# Recognition of ATP phosphoribosyltransferase by a helical minibinder

The starting design is a 75-residue helical minibinder set against ATP phosphoribosyltransferase from *Thermotoga neapolitana*. All structures, and every judgment that a change strengthens, weakens or preserves binding, come from computation rather than measurement.

Target sequence: MLKLAIPKGRLEEKVMELLKKAGYTFQKESSILREGEDVTCFMVRPFDVPTYLTYGVADIGFCGTDVLLEKETSLIQPFFIPTNVSRMVLAGPKGKKIPEGEKRIATKFPNITRRYCESRGWHCKIIPLKGSVELAPIAGLSDLIVDITETGRTLRENDLEVLDEIFIIRTHVVVNPVSYRTKREEVISFLEKLQEVMKNDNHEKSHR

Starting design: MRLSSREIFERLLEESPSFSELAEGDVEEILEEFPDDSEEEFEAFLEEFAKRKGYSARFLKQMLDNFRVYKDIFG

The two are predicted to dock like this:
Amino acid sequence: MLKLAIPKGRLEEKVMELLKKAGYTFQKESSILREGEDVTCFMVRPFDVPTYLTYGVADIGFCGTDVLLEKETSLIQPFFIPTNVSRMVLAGPKGKKIPEGEKRIATKFPNITRRYCESRGWHCKIIPLKGSVELAPIAGLSDLIVDITETGRTLRENDLEVLDEIFIIRTHVVVNPVSYRTKREEVISFLEKLQEVMKNDNHEKSHR
Amino acid sequence: MRLSSREIFERLLEESPSFSELAEGDVEEILEEFPDDSEEEFEAFLEEFAKRKGYSARFLKQMLDNFRVYKDIFG
């Protein structure tokens, strides 16, 4: 019996669709729990997926690159699944220069932002927020932001522009190393079934 | 068809965020000095390489764990 941590929100439908295509069925479903013969799914907040895995409650989960890099976990991420691609970016008000001295940066991702600043040799004051990061430069809280974007539309609507692309965000399959050792056959069988579904989907798309 | 250890490493560089902290020059060095298809030789090589370059034990463990899982699927 495998236990899965499934991110609620925009990824939920895609992940559950993938599981159903892989042959997993669910006999009992609620907003927080989906139970099948071979797997049980915990429907959790995206930022909590690594916690459920690290503490051994879940064996396998699905998690964005942003969450994995922000949480600095020791989890296994062997491959990603096909979802819409997004980007972690540095952004700021159109036409304004990056300050030469200390840079005030608002973000939901303080650890990613800290490492980015270190890699650039920047002196940064990191201002952690839980949401509405685009408001920070408008309100004068920060000079810059580090945030996720897909098309850049929300940034442009707020007179912000992308200044640097930090990394591409994908949705990863994530495995607890303890579960890989103790439930190896079940874990590998699950991963193989996912890969088979993804391989068939790519084949069908290439024929179009 | 089974993938070689080199092919697995190359795919992990593309697909796994655990490998994103390898410096670009270190990636090039690993690929240039890549041992033959013995799994034991590759893991020993990575262990020695990571210690020589100063990568943390946690990072080395993540690389090896991902390599082993990927090998179980495709190797």

The binder straddles a target loop running from Glu72 to Phe80. Binder helix 5 follows this loop and reaches the helical surface bearing target Tyr180, Arg184, Ile188 and Leu191. Binder Ser16, Pro17 and Ser18, at the entry to helix 2, gather around target Gln77. Each trial modifies the best design so far, called the parent.

## Trial 1: R58A+K61E

In binder helix 5, Arg58 grazes target Thr73 and Ser74, while Lys61 lies near the similarly charged target Arg181. The pair of replacements is computed to be favorable and is kept. Neither new residue makes a lasting contact here, although binder Leu12 now meets target Pro78. Relief of charge repulsion is a plausible reason, but the two contributions cannot be separated.

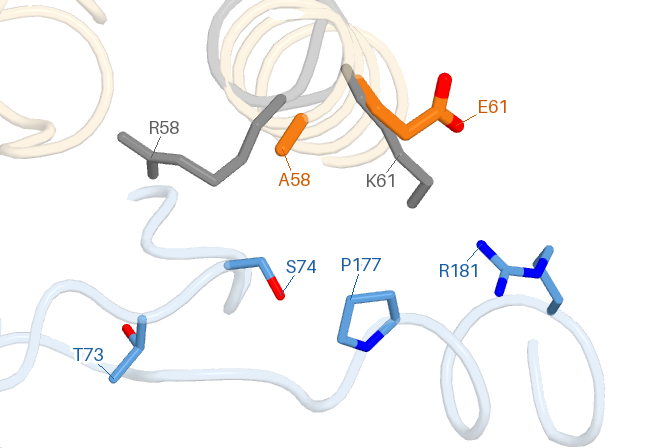
R58A+K61E near target Thr73, Ser74 and Arg181, with old side chains gray, new ones orange and target residues blue. These views use one predicted model apiece and draw its polar contacts as dashes; only those that persist from model to model count as bonds in the text.

## Trial 2: Q62Y+I73R

Binder Gln62 hydrogen-bonds to the backbone of target Thr73 and Leu75, and binder Ile73 rests against target Phe79 and Leu191. The variant is predicted to bind far worse and is dropped. The model cannot place it reliably. Tyrosine may fail to reproduce the amide's bonds, and arginine would bring charge into a nonpolar patch.

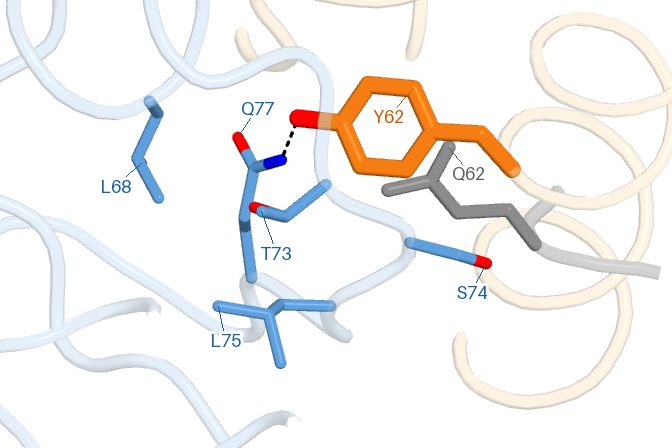
Q62Y beside target Thr73, Ser74 and Leu75.

## Trial 3: S16Y+Q62D+N66Q

All three binder residues bond to the target loop's backbone, Ser16 and Asn66 at Gln77, and Gln62 at Thr73 and Leu75. The calculation strongly disfavors the combination, so the parent stays. No dependable arrangement emerges. Hydrogen bonds need precise distances, and changing the reach of these side chains probably disrupts them.

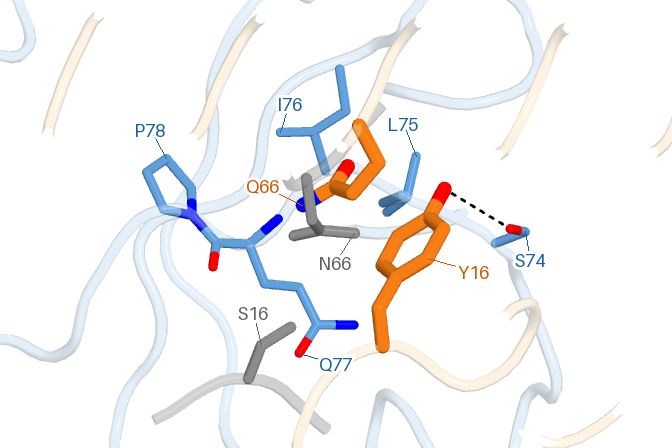
N66Q and S16Y around target Ile76, Gln77 and Pro78.

## Trial 4: E21F

Glu21, in binder helix 2, has no persistent partner on the target. With phenylalanine there, the design is more likely to bind, by the model, and becomes the parent. The ring lies against target Leu69 and Arg115. The added nonpolar contact apparently outweighs two losses: binder Leu12 leaves target Pro78, and binder Ser18 gives up its side-chain bond to target Gln77.

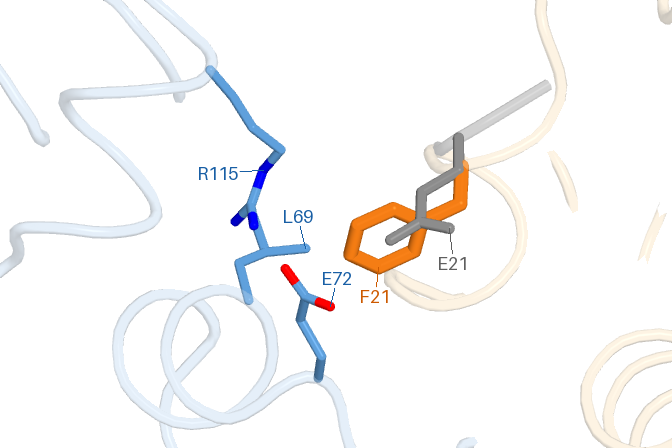
E21F with target Leu69, Glu72 and Arg115.

## Trial 5: S16N+D65W

Binder Ser16 bonds to the backbone of target Gln77, while binder Asp65 touches target Ile76 and forms a salt bridge with target Arg181. This pair is computed to be highly unfavorable and is discarded. The complex becomes uncertain. Tryptophan cannot keep the salt bridge, and asparagine may crowd the binder's loop.

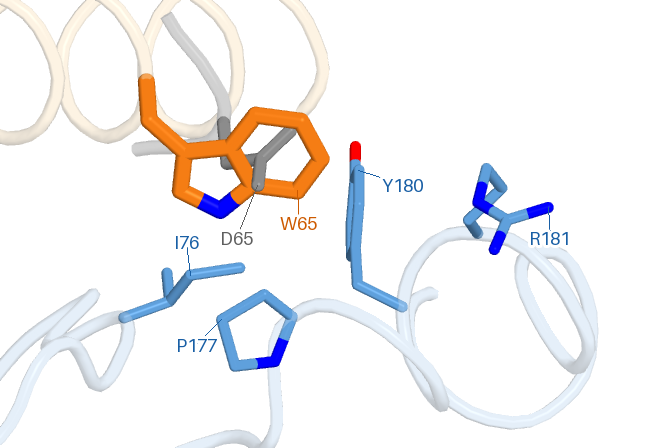
D65W among target Ile76, Tyr180 and Arg181.

## Trial 6: M1R+Y70A

Binder Met1 makes no regular target contact, and Tyr70 in helix 5 leans on target Pro78. The calculation favors the replacements, and both carry forward. Neither new residue engages the target steadily, but binder Ser16 gains a hydrogen bond to target Gln77. Removing the ring may let the binder settle differently, though the contacts do not clearly explain the gain.

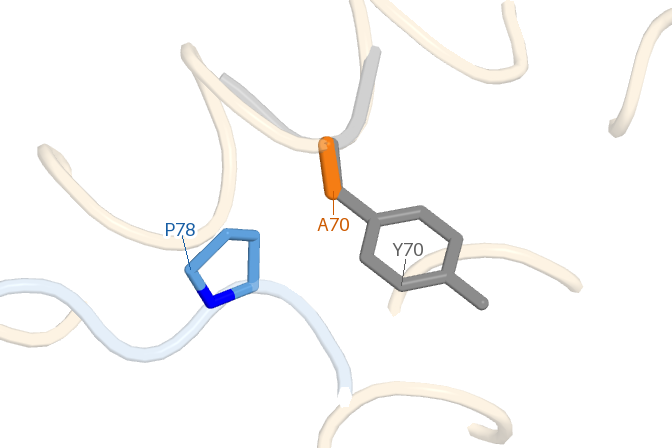
Y70A next to target Pro78.

## Trial 7: E15F+N66Y+D72F

Binder Glu15 contacts target Phe79, Phe80 and His172, and binder Asn66 meets target Ile76 and Gln77. Binder Asp72 hydrogen-bonds to target Tyr180 and pairs with target Arg184. By the model, the variant is much less likely to bind, and the parent stands. No reliable placement is found. Three aromatic rings probably sacrifice well-matched polar interactions while adding bulk that is hard to accommodate.

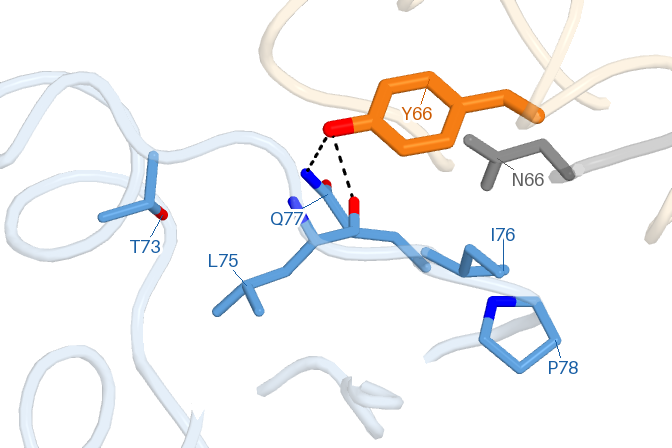
N66Y beside target Ile76, Gln77 and Pro78.

## Trial 8: S16A+F42V+I73L

Binder Ser16 bonds to target Gln77, Phe42 in binder helix 4 has no steady target partner, and binder Ile73 touches target Phe79 and Leu191. The resulting design is predicted to bind better and takes over as parent. Binder Leu73 keeps both contacts and adds target Ile188, while Ala16 only brushes target Gln77 and binder Val69 loses target Pro78. Leucine may fill the nonpolar patch more fully, but this trial cannot assign the credit.

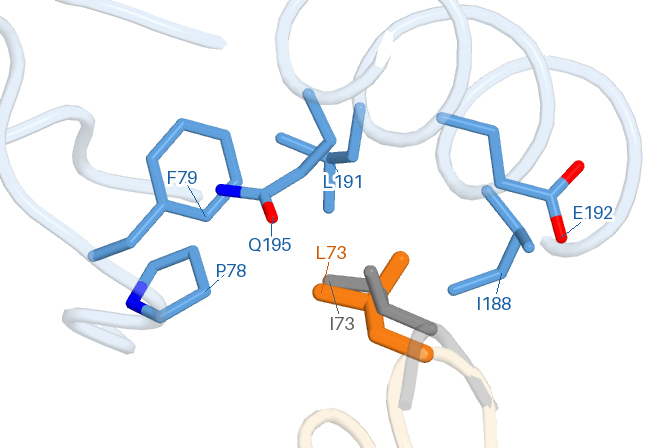
I73L among target Phe79, Ile188 and Leu191.

## Trial 9: L31V+Q62H

Leu31 in binder helix 3 lacks a lasting target contact, whereas binder Gln62 bonds to the backbone of target Thr73 and Leu75. Predicted binding is essentially unchanged, and the parent is retained. Binder His62 sits against target Ser74 and bonds to its backbone, suggesting that another polar side chain can serve this loop.

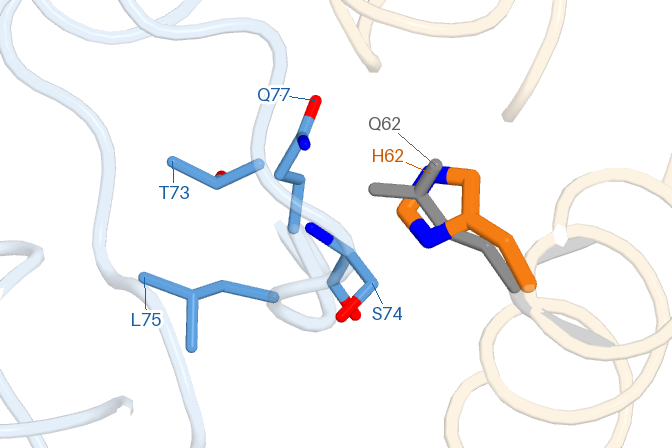
Q62H with target Thr73, Ser74 and Leu75.

## Trial 10: A16E+P17A+S18M

Binder Pro17 nestles among target Thr65, Leu69, Gln77 and His172. Of its neighbors, Ala16 skims target Gln77 and Ser18 bonds to it through both backbone and side chain. The set is heavily disfavored by the calculation and is not kept. Binder Glu16 now touches Gln77, and Ala17 bonds to it through the backbone but loses target His172. Binder Met18 makes only glancing contacts. Losing proline's fit and serine's bonds probably costs more than the new contacts return.

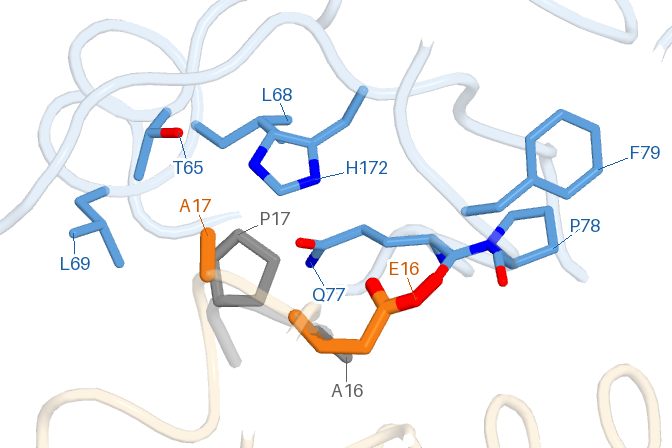
P17A and A16E near target Thr65, Leu69, Gln77 and His172.

## Trial 11: R11K

Arg11 in binder helix 1 lightly touches target Phe79 and Gln195. The replacement is computed to be neutral, leaving the parent in place. Lysine keeps the charge and makes no persistent contact, so arginine's faint contacts seem to matter little.

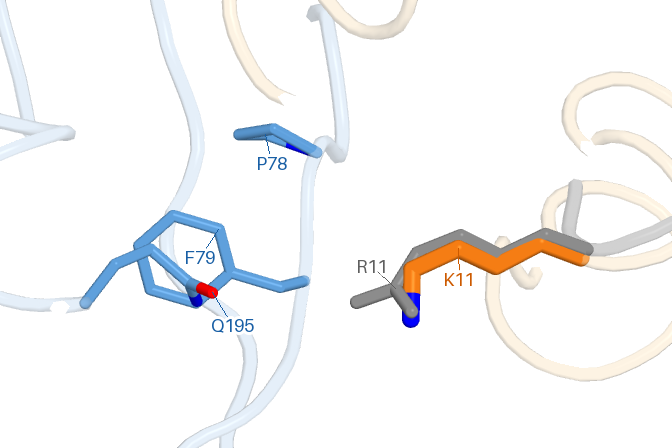
R11K near target Phe79 and Gln195.

## Trial 12: D72E+L73I

Binder Asp72 engages target Tyr180, Arg184 and Ile188, while binder Leu73 covers target Phe79, Ile188 and Leu191. The model finds the variant about as likely to bind as the parent, which stays. Glu72 preserves the hydrogen bond and salt bridge. Ile73 loses target Phe79, but binder Phe74 picks it up, and binder Pro17 and Val69 gain target Leu68 and Pro78, respectively. The interface appears to absorb these conservative changes.

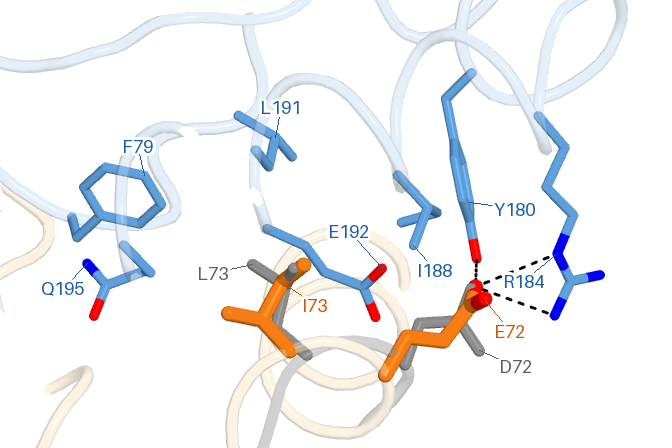
D72E+L73I facing target Phe79, Tyr180, Arg184, Ile188 and Leu191.

## Trial 13: A16Q+F21W+L73S

Binder Ala16 grazes target Gln77, binder Phe21 lies on target Leu69 and Arg115, and binder Leu73 occupies the patch around target Leu191. Much worse binding is predicted, and the replacements are set aside. The binder's position is uncertain. Serine would leave the nonpolar patch poorly covered, and either larger residue could crowd its site.

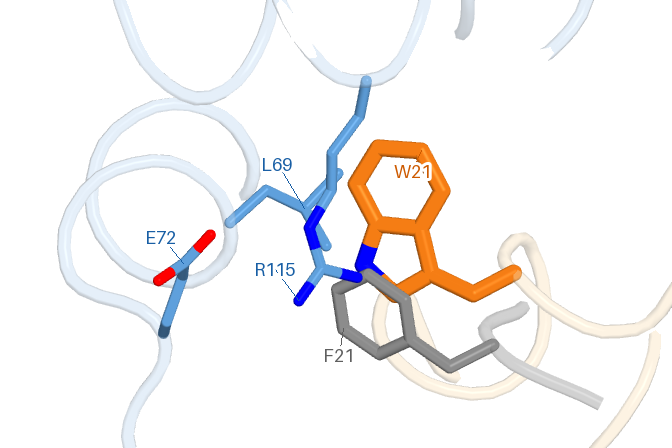
F21W with target Leu69, Glu72 and Arg115.

## Trial 14: L12A+V69F

Binder Leu12 has only marginal contact with target Gln77, while binder Val69 fits against target Ile76 and Tyr180. The calculation finds the pair very unfavorable, so neither is adopted. Without a trustworthy complex the cause is unclear. Phenylalanine may be too large for valine's space, or alanine may loosen the binder's own packing.

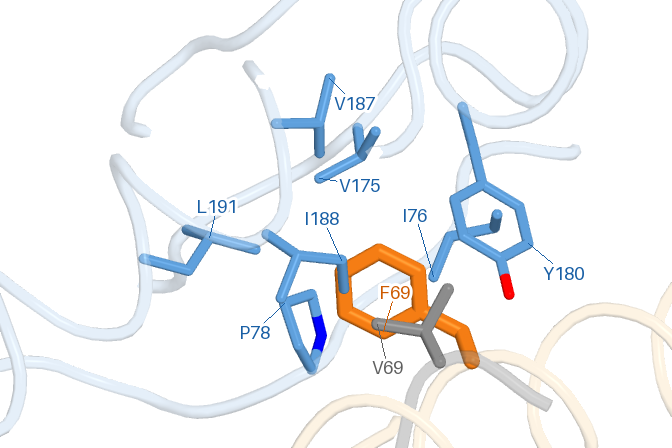
V69F among target Ile76, Pro78 and Tyr180.

## Trial 15: A16L+L73M

Binder Ala16 just reaches target Gln77, and binder Leu73 contacts target Phe79, Ile188 and Leu191. This variant is far less likely to bind, by the model, and the parent remains. Leu16 rests on target Gln77, and Met73 trades target Ile188 for Gln195. Binder Ser18 loses its bonds to Gln77, and binder Gln62 its bond to target Thr73. Bulk at position 16 may displace this polar network, although methionine could share responsibility.

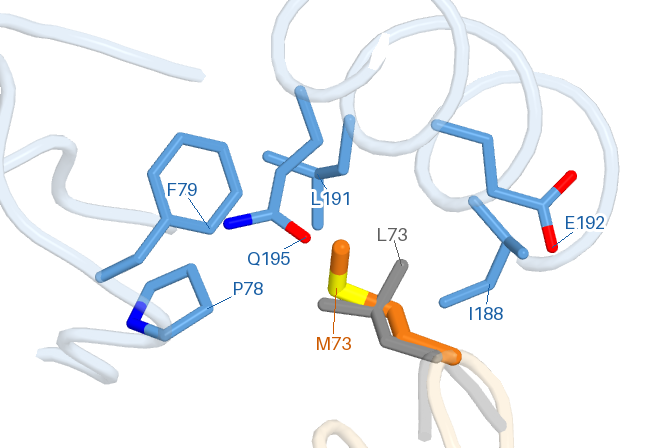
L73M among target Phe79, Ile188, Leu191 and Gln195.

## The final design and what the target wants

The best design is that of trial 8, carrying M1R+S16A+E21F+F42V+R58A+K61E+Y70A+I73L. It is predicted to bind far better than the start, with a confidently modelled interface.

Final design: RRLSSREIFERLLEEAPSFSFLAEGDVEEILEEFPDDSEEEVEAFLEEFAKRKGYSAAFLEQMLDNFRVAKDLFG

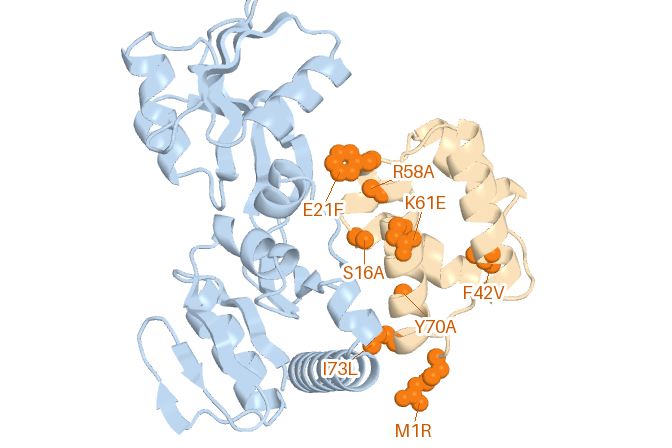
The final complex, with the target pale blue, the binder pale orange and side chains that differ from the start as orange spheres.

Along the target loop, the predictions favor hydrogen bonding from binder Ser18, Gln62 and Asn66, with histidine tolerated at 62. They favor acidic residues opposite the target's helical arginines: in the final model, binder Glu61 and Asp65 pair with target Arg181, and binder Asp72, for which glutamate can stand in, pairs with target Arg184. The preferred nonpolar contacts come from binder Pro17, Phe21, a compact Val69, and leucine or isoleucine at 73. Of the gains, only that of Phe21 is isolated by a single replacement.

The predictions disfavor designs with anything larger than serine at binder position 16, aromatic rings along helix 5 at 65, 66, 69 or 72, tyrosine at 62, or arginine, serine or methionine at 73. Each of these appears only alongside other replacements, so the individual cautions remain inferences.